# Designing a minibinder against TusC

The target is the protein TusC: MKRIAFVFSTVPHGTAAGREGLDALLATSALTDELAVFFIADGVFQLLPGQKPDAVLARDYIATFKLLDLYDIEQCWVCAASLRERGLDPQTPFVVEATPLEADALRRELANYDVILRF

The starting binder: GKLKKAFKEIFKRQGFDDPEIQQKIFDIAEQDAEDMFKNLKKLASEYGDPYFYALARRVYILFIIYIEMMSDDGSADIDVAHLSLLNQ

Modelled complex:
């Protein structure tokens, strides 16, 4: 069975990419449990509590990342370098538990996946 | 099966409960991949509604995932943020 990585790399505001990614991730969890979630670059902001989505998008979907626990999605990583570049502490209380990885470890972890979907 | 359950999750998250359209999507999902993408594009064109376009885009993404999961060979790296649907 192929393993699937969902990579969130864009800001939670001004685009539908984060919402599309979350919807795809939750739907795919019905197909397989061989999946993982990665937050890199500006995607790290999707882990922060209290984000207010673009009014055009009309929903605070950031709180719905908490659904990952309900769907038993446990493989969740965040790029430590991306956090530092944005002034964020890896110990920040994110909306879900995400394990910080340095660039080399992140690259190695991503290499374990057959299908990469970037949002 | 599992694919129908995955589509129902998308319908739920989009708040989309039109059973005629849901059934058309299920019927499209039973086709070969080439016919799937063609008929999904056709369905989305027929409605032309921006709300329906958002639904069709999520269905299209799930089709891609399903096809890649069922493939025996290779790997894929898909930039979904720039993925075009309906000649976009």

All structures and binding changes here come from a computational model that evaluates predicted interfaces, and none is measured.

## The binder's helices

Could Met69Phe give the binder a tighter hold on the target?

Prediction: No, a far looser hold. Met69, in the binder's fourth helix, rests against the target's Ile4, Leu31 and Thr32. With phenylalanine there, the model finds no reliable way to place the binder. A rigid ring probably cannot fit where the flexible methionine does. The starting design remains the current lead.

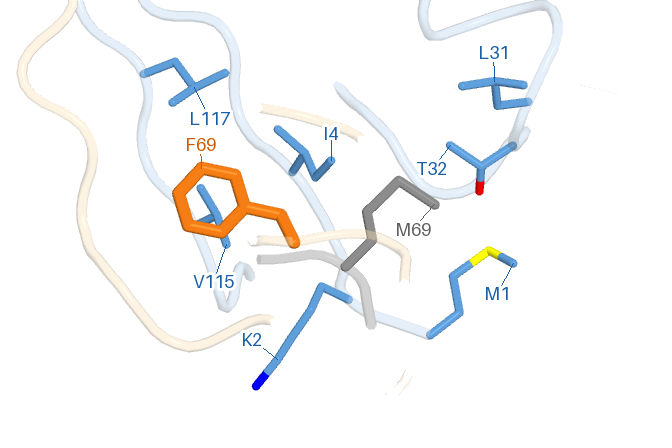
Met69Phe near target Ile4, Leu31 and Thr32, with the old side chain gray, the new one orange and target residues blue. Dashes in these pictures mark polar contacts in a single prediction; the text counts only contacts that most of the models share.

Does Glu9Ile leave binding unchanged?

Prediction: No, binding goes up. Glu9, in the binder's first helix, lies against target Leu26, Ala27 and Tyr71 and forms a hydrogen bond with the tyrosine. Isoleucine gives up Tyr71 but keeps Leu26 and Ala27. Those two are nonpolar, so a hydrocarbon side chain likely suits them better than a carboxylate, which is costly to pull out of water. This variant becomes the current lead.

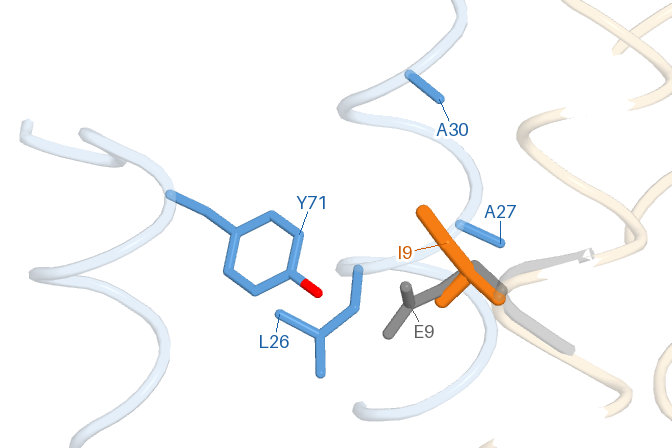
Glu9Ile beside target Leu26, Ala27, Ala30 and Tyr71.

Might Pro50Phe make this a weaker binder of the target?

Prediction: Yes, a much weaker binder. Pro50, in the fourth helix, has no lasting contact with TusC, yet the variant has no dependable bound arrangement. The contacts do not explain this. Proline often favors the start of a helix, so it may help shape the binder itself. The change is dropped.

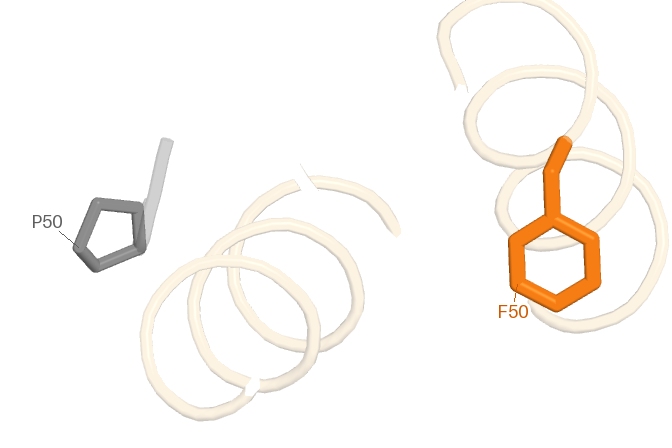
Pro50Phe, with the variant laid onto the earlier design's pose and no target residue near enough to draw.

Is the Tyr51Phe variant affinity-enhancing, affinity-reducing or neutral?

Prediction: Neutral. The change removes a hydroxyl group from the next residue of the same helix. Neither ring touches the target consistently here, so the hydroxyl appears to contribute little. The current lead keeps its tyrosine.

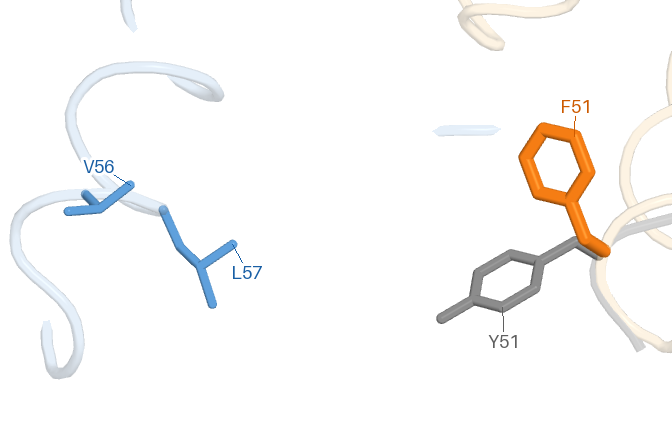
Tyr51Phe near target Val56 and Leu57.

Does Leu62Asn damage binding to the target?

Prediction: It does; binding suffers badly. Leu62, in the fourth helix, presses on target Ala27, and with asparagine the model cannot settle on a complex. An alanine methyl group offers an amide no hydrogen-bonding partner, so the change probably puts an unsatisfied polar group into a greasy contact. Leucine stays.

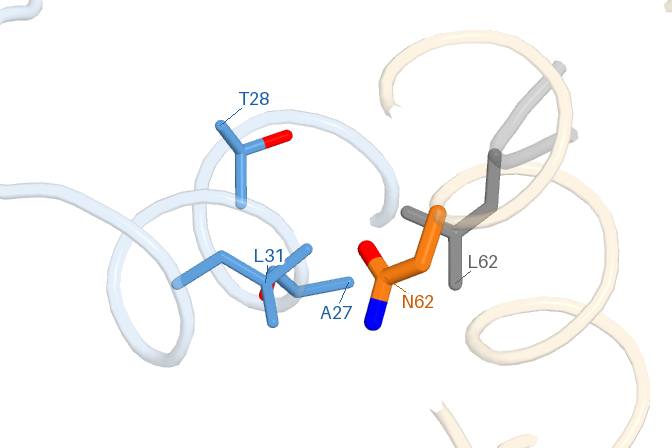
Leu62Asn facing target Ala27, Thr28 and Leu31.

## Around the strand and the fourth helix

Could Ala81Glu tighten the binder's grip?

Prediction: No, the grip stays similar. Position 81 is in the loop after the binder's short strand, and neither residue holds a steady target contact in this comparison. Nearby, binder Asp79 gains packing and a salt bridge with target Arg118, to no evident benefit. The change is not kept.

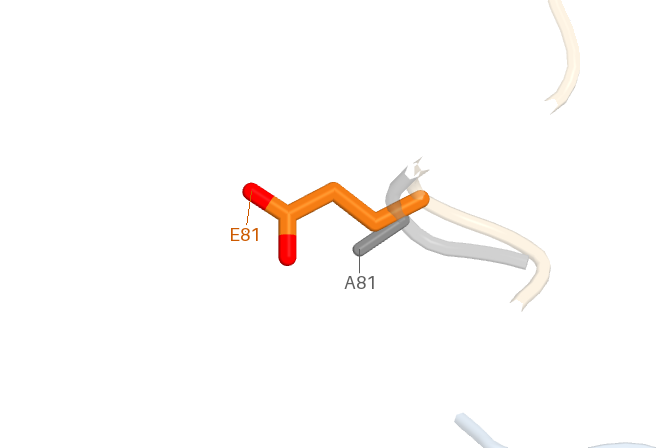
Ala81Glu, with no target residue close enough to show.

Does Asp77Met leave binding as it is?

Prediction: Yes, essentially unchanged. Asp77, in the binder's strand, touches target Ile116 and forms a salt bridge with Arg118. Methionine keeps the first contact and loses the second. The charge pair therefore seems dispensable, perhaps because water competes for it, or because methionine's fit against Ile116 compensates. The current lead retains Asp77.

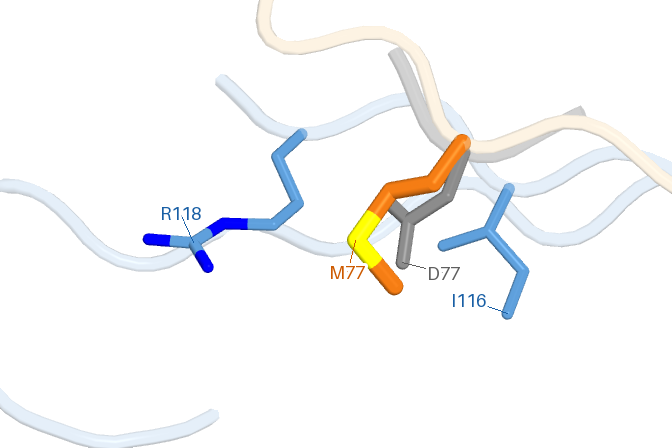
Asp77Met alongside target Ile116 and Arg118.

Would Ile64Lys make the binder weaker?

Prediction: Not weaker, just equivalent. Position 64 is in the fourth helix, but neither isoleucine nor lysine engages TusC steadily, and the only addition is binder Asp77 leaning on target Arg118. The new charge can presumably stay in water, unlike a polar group at position 62. The current lead stands.

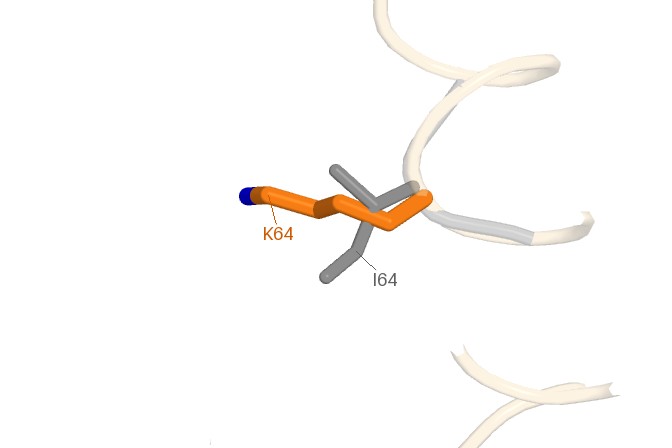
Ile64Lys, with no target residue within drawing range.

How should Ile61Tyr be classified: affinity-enhancing, affinity-reducing or neutral?

Prediction: Strongly affinity-reducing. Ile61, in the fourth helix, sits against target Glu20 and Phe119. Tyrosine keeps both contacts and adds a hydrogen bond to Glu20, while binder Lys5 gains contact with target Ala30. These gains do not account for the result. The ring may be too bulky for the space, at a cost that a hydrogen bond cannot repay. Isoleucine stays.

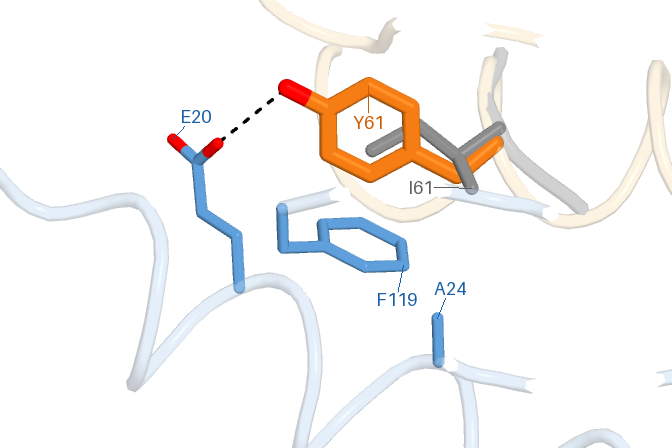
Ile61Tyr among target Glu20, Ala24 and Phe119.

Is Ile78Asp harmful to binding?

Prediction: It is; binding falls sharply. Ile78 pairs the binder's strand with the target's, making backbone hydrogen bonds to Ile116 and Arg118 while its side chain rests on Leu117. Aspartate loses these and only grazes target Val115 and Ile116.

The losses spread: binder Gly74 lets go of target Lys2, and binder Ser75 and Ala76 lose their links to target Asp114, though binder Lys5 gains target Ala30. Aspartate is a poor strand former and a poor partner for leucine, which probably explains why the pairing frays. The change is discarded.

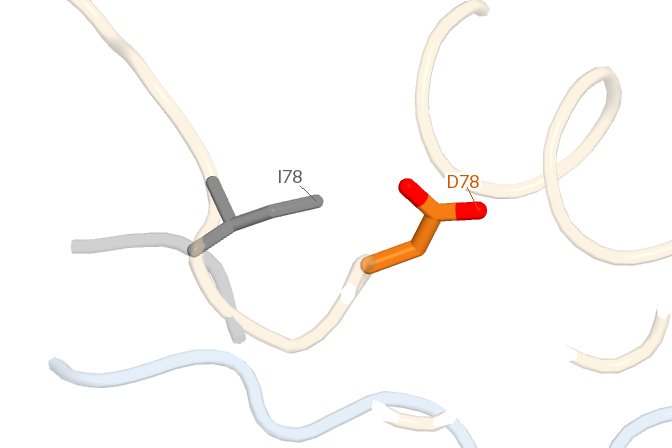
Ile78Asp, with the old binder laid onto the new pose and no target residue near enough to draw.

Could Leu62Glu give a firmer hold on TusC?

Prediction: No, a much looser hold. As with asparagine, replacing the leucine that covers target Ala27 leaves no credible bound structure. A neutral amide and a longer, charged side chain fare alike, which suggests that the common problem is the loss of nonpolar packing. Leu62 again stays.

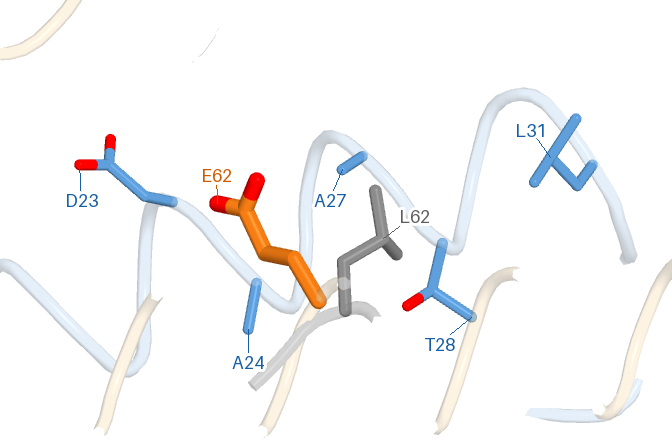
Leu62Glu near target Asp23, Ala24, Ala27, Thr28 and Leu31.

## The connecting loop and the start of the strand

Is binding unchanged by Asp73Arg?

Prediction: Yes, about the same. Binder residue 73, in the loop before the strand, keeps its backbone hydrogen bond with target Lys2 despite the charge reversal. Binder Lys5 and Asp77 pick up contacts with target Ala30 and Arg118, respectively. A bond made through the backbone plausibly depends little on the side chain. The change is not carried forward.

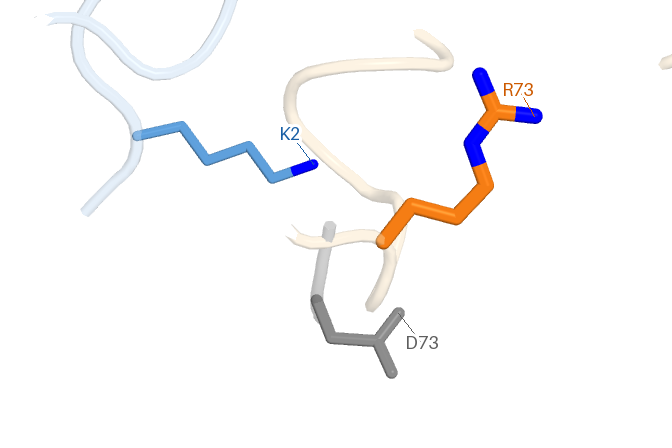
Asp73Arg next to target Lys2.

Might Ala76Met weaken the binder?

Prediction: No, the two are comparable. Alanine and methionine at this strand position make the same backbone hydrogen bonds with target Asp114 and Ile116. The longer side chain finds no extra packing, so the backbone seems to do the work here too. Ala76 remains.

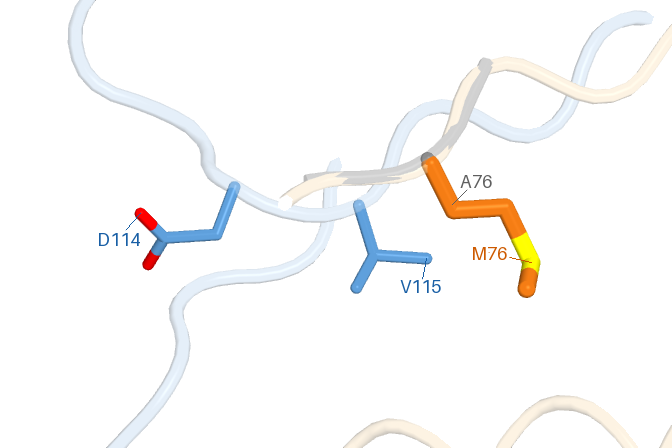
Ala76Met beside target Asp114 and Val115.

## The helical face and the end of the strand

Does Ala54Met count as affinity-enhancing, affinity-reducing or neutral?

Prediction: Neutral. Even methionine makes no persistent target contact from this position in the fourth helix. Elsewhere, binder Lys5 gains target Ala30 and binder Ile61 loses target Glu20. Added nonpolar bulk apparently offers little without a surface to cover. The current lead is unchanged.

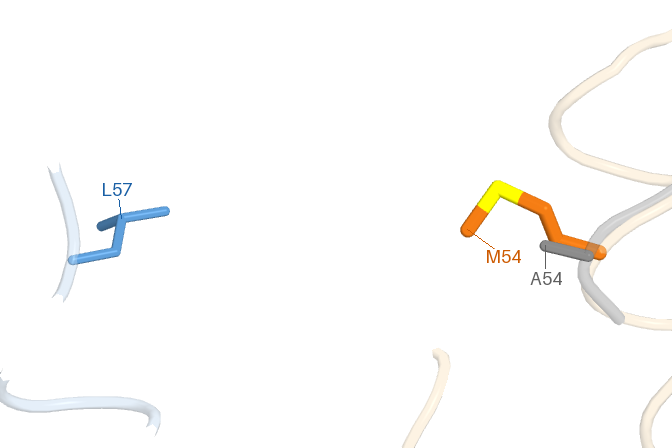
Ala54Met near target Leu57.

Does Met69Leu impair binding?

Prediction: It doesn't; binding is stable. Leucine keeps methionine's contacts with target Ile4 and Leu31 and trades Thr32 for Lys2. Binder Ile65 and Tyr66 gain target Ile4 and Leu31, respectively, while binder Arg13 loses both a backbone hydrogen bond and a like-charge approach to target Arg19. Set beside Met69Phe, this suggests a site that accepts aliphatic side chains but lacks room for a ring. Methionine stays.

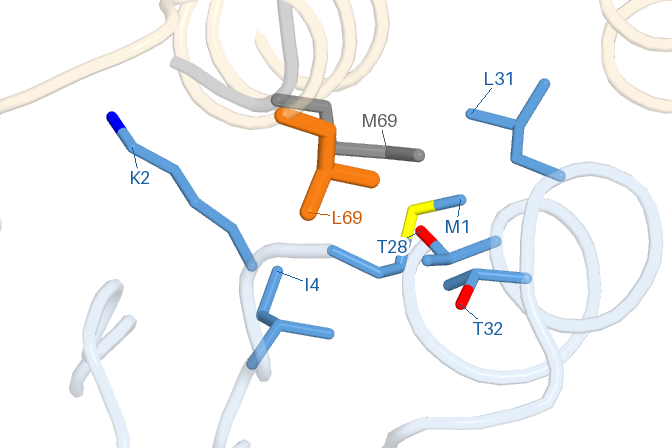
Met69Leu among target Lys2, Ile4, Thr28, Leu31 and Thr32.

Could Ile61Phe make the binder hold more tightly?

Prediction: No, the hold is plainly looser, though the drop is smaller than with tyrosine. Phenylalanine keeps target Glu20 but loses Phe119. Binder Ile9 gains target Tyr71, and binder Arg13 loses its backbone hydrogen bond with target Arg19. Both aromatics fare worse than isoleucine, so the tyrosine hydroxyl cannot be the whole problem, and ring size or shape is the likelier shared cause. Ile61 is retained.

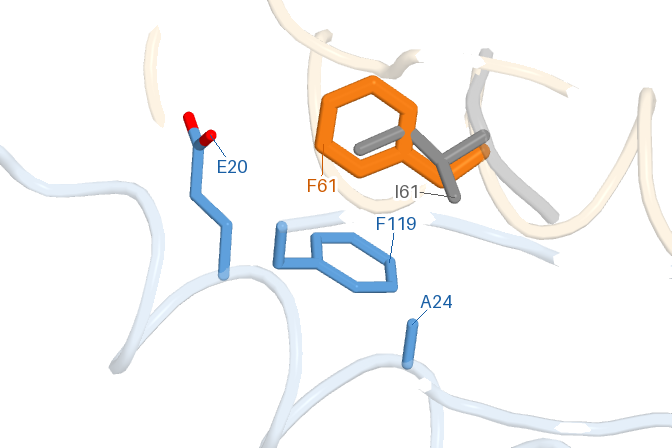
Ile61Phe among target Glu20, Ala24 and Phe119.

Does Lys5Leu leave binding where it is?

Prediction: Yes, effectively unchanged. Lys5, in the first helix, only brushes target Ala30, whereas leucine settles against it. Binder Arg13 loses its backbone hydrogen bond with target Arg19, and binder Arg58 no longer lies close to that same positive charge. One small, peripheral contact may be too little to matter. The current lead keeps Lys5.

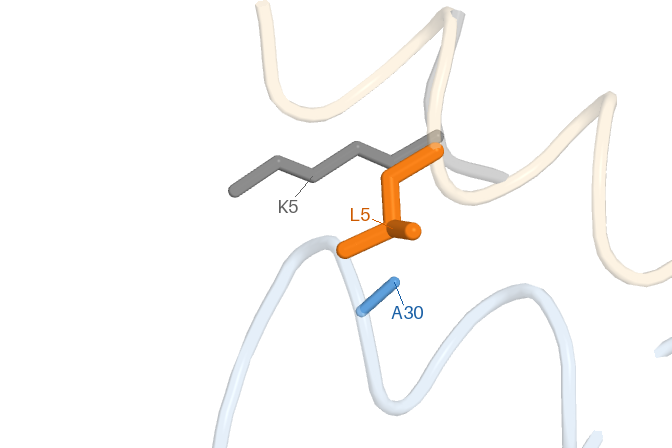
Lys5Leu beside target Ala30.

Would Val80Phe make this a weaker binder of TusC?

Prediction: Not weaker; stronger, in fact. Val80, just past the binder's strand, forms a backbone hydrogen bond with target Arg118 and touches Arg118 and Phe119. Phenylalanine preserves the bond and lies against Leu117 and Phe119.

Binder Asp79 gains packing on Arg118, binder Ala81 adds a backbone hydrogen bond to it, and binder Lys5 gains target Ala30, while binder Arg13 loses its bond with target Arg19. The ring probably covers the nonpolar end of the target's strand more fully and helps extend the pairing. This variant becomes the current lead.

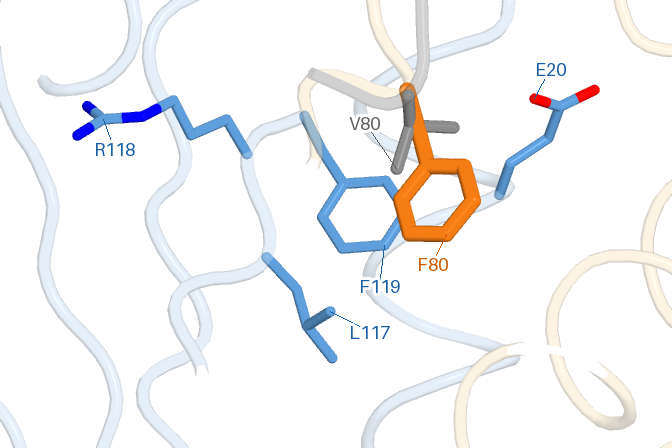
Val80Phe near target Glu20, Leu117, Arg118 and Phe119.

## What TusC wants from a binder

The best design overall carries Glu9Ile and Val80Phe. It is predicted to bind better than the starting design, and its interface is modelled with confidence.

Its sequence: GKLKKAFKIIFKRQGFDDPEIQQKIFDIAEQDAEDMFKNLKKLASEYGDPYFYALARRVYILFIIYIEMMSDDGSADIDFAHLSLLNQ

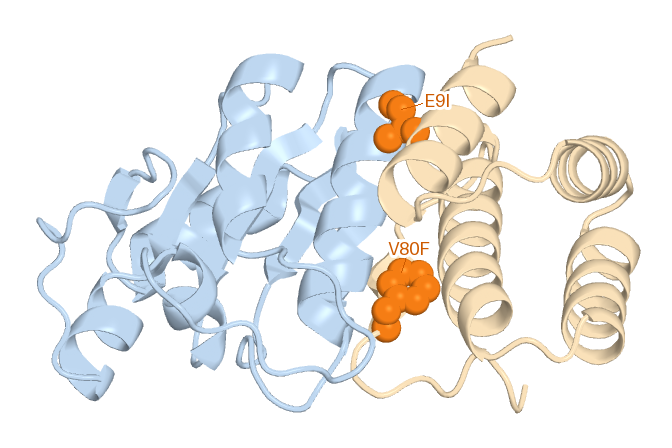
The final complex, with the target pale blue, the binder pale orange and the side chains that differ from the start as orange spheres.

The predictions favor nonpolar cover for the target's helical face around Leu26, Ala27 and Leu31, with isoleucine at binder position 9 and leucine at 62. They favor isoleucine at 61, against target Glu20 and Phe119, and methionine or leucine at 69, against target Ile4 and Leu31.

They also favor an intact backbone pairing along target Asp114 to Arg118, supported by binder Ile78 on target Leu117 and by an aromatic ring at binder position 80 on target Leu117 and Phe119. Binder Arg13, Arg57 and Arg58 supply salt bridges to target Glu20 and Asp23, though no variant tests their worth.

Binder positions 5, 51, 54, 64, 73, 76, 77 and 81 each tolerate the one change tried. The changes to avoid, according to the predictions, are polar or charged residues at 62, aspartate at 78, aromatic rings at 61 and 69, and phenylalanine in place of Pro50.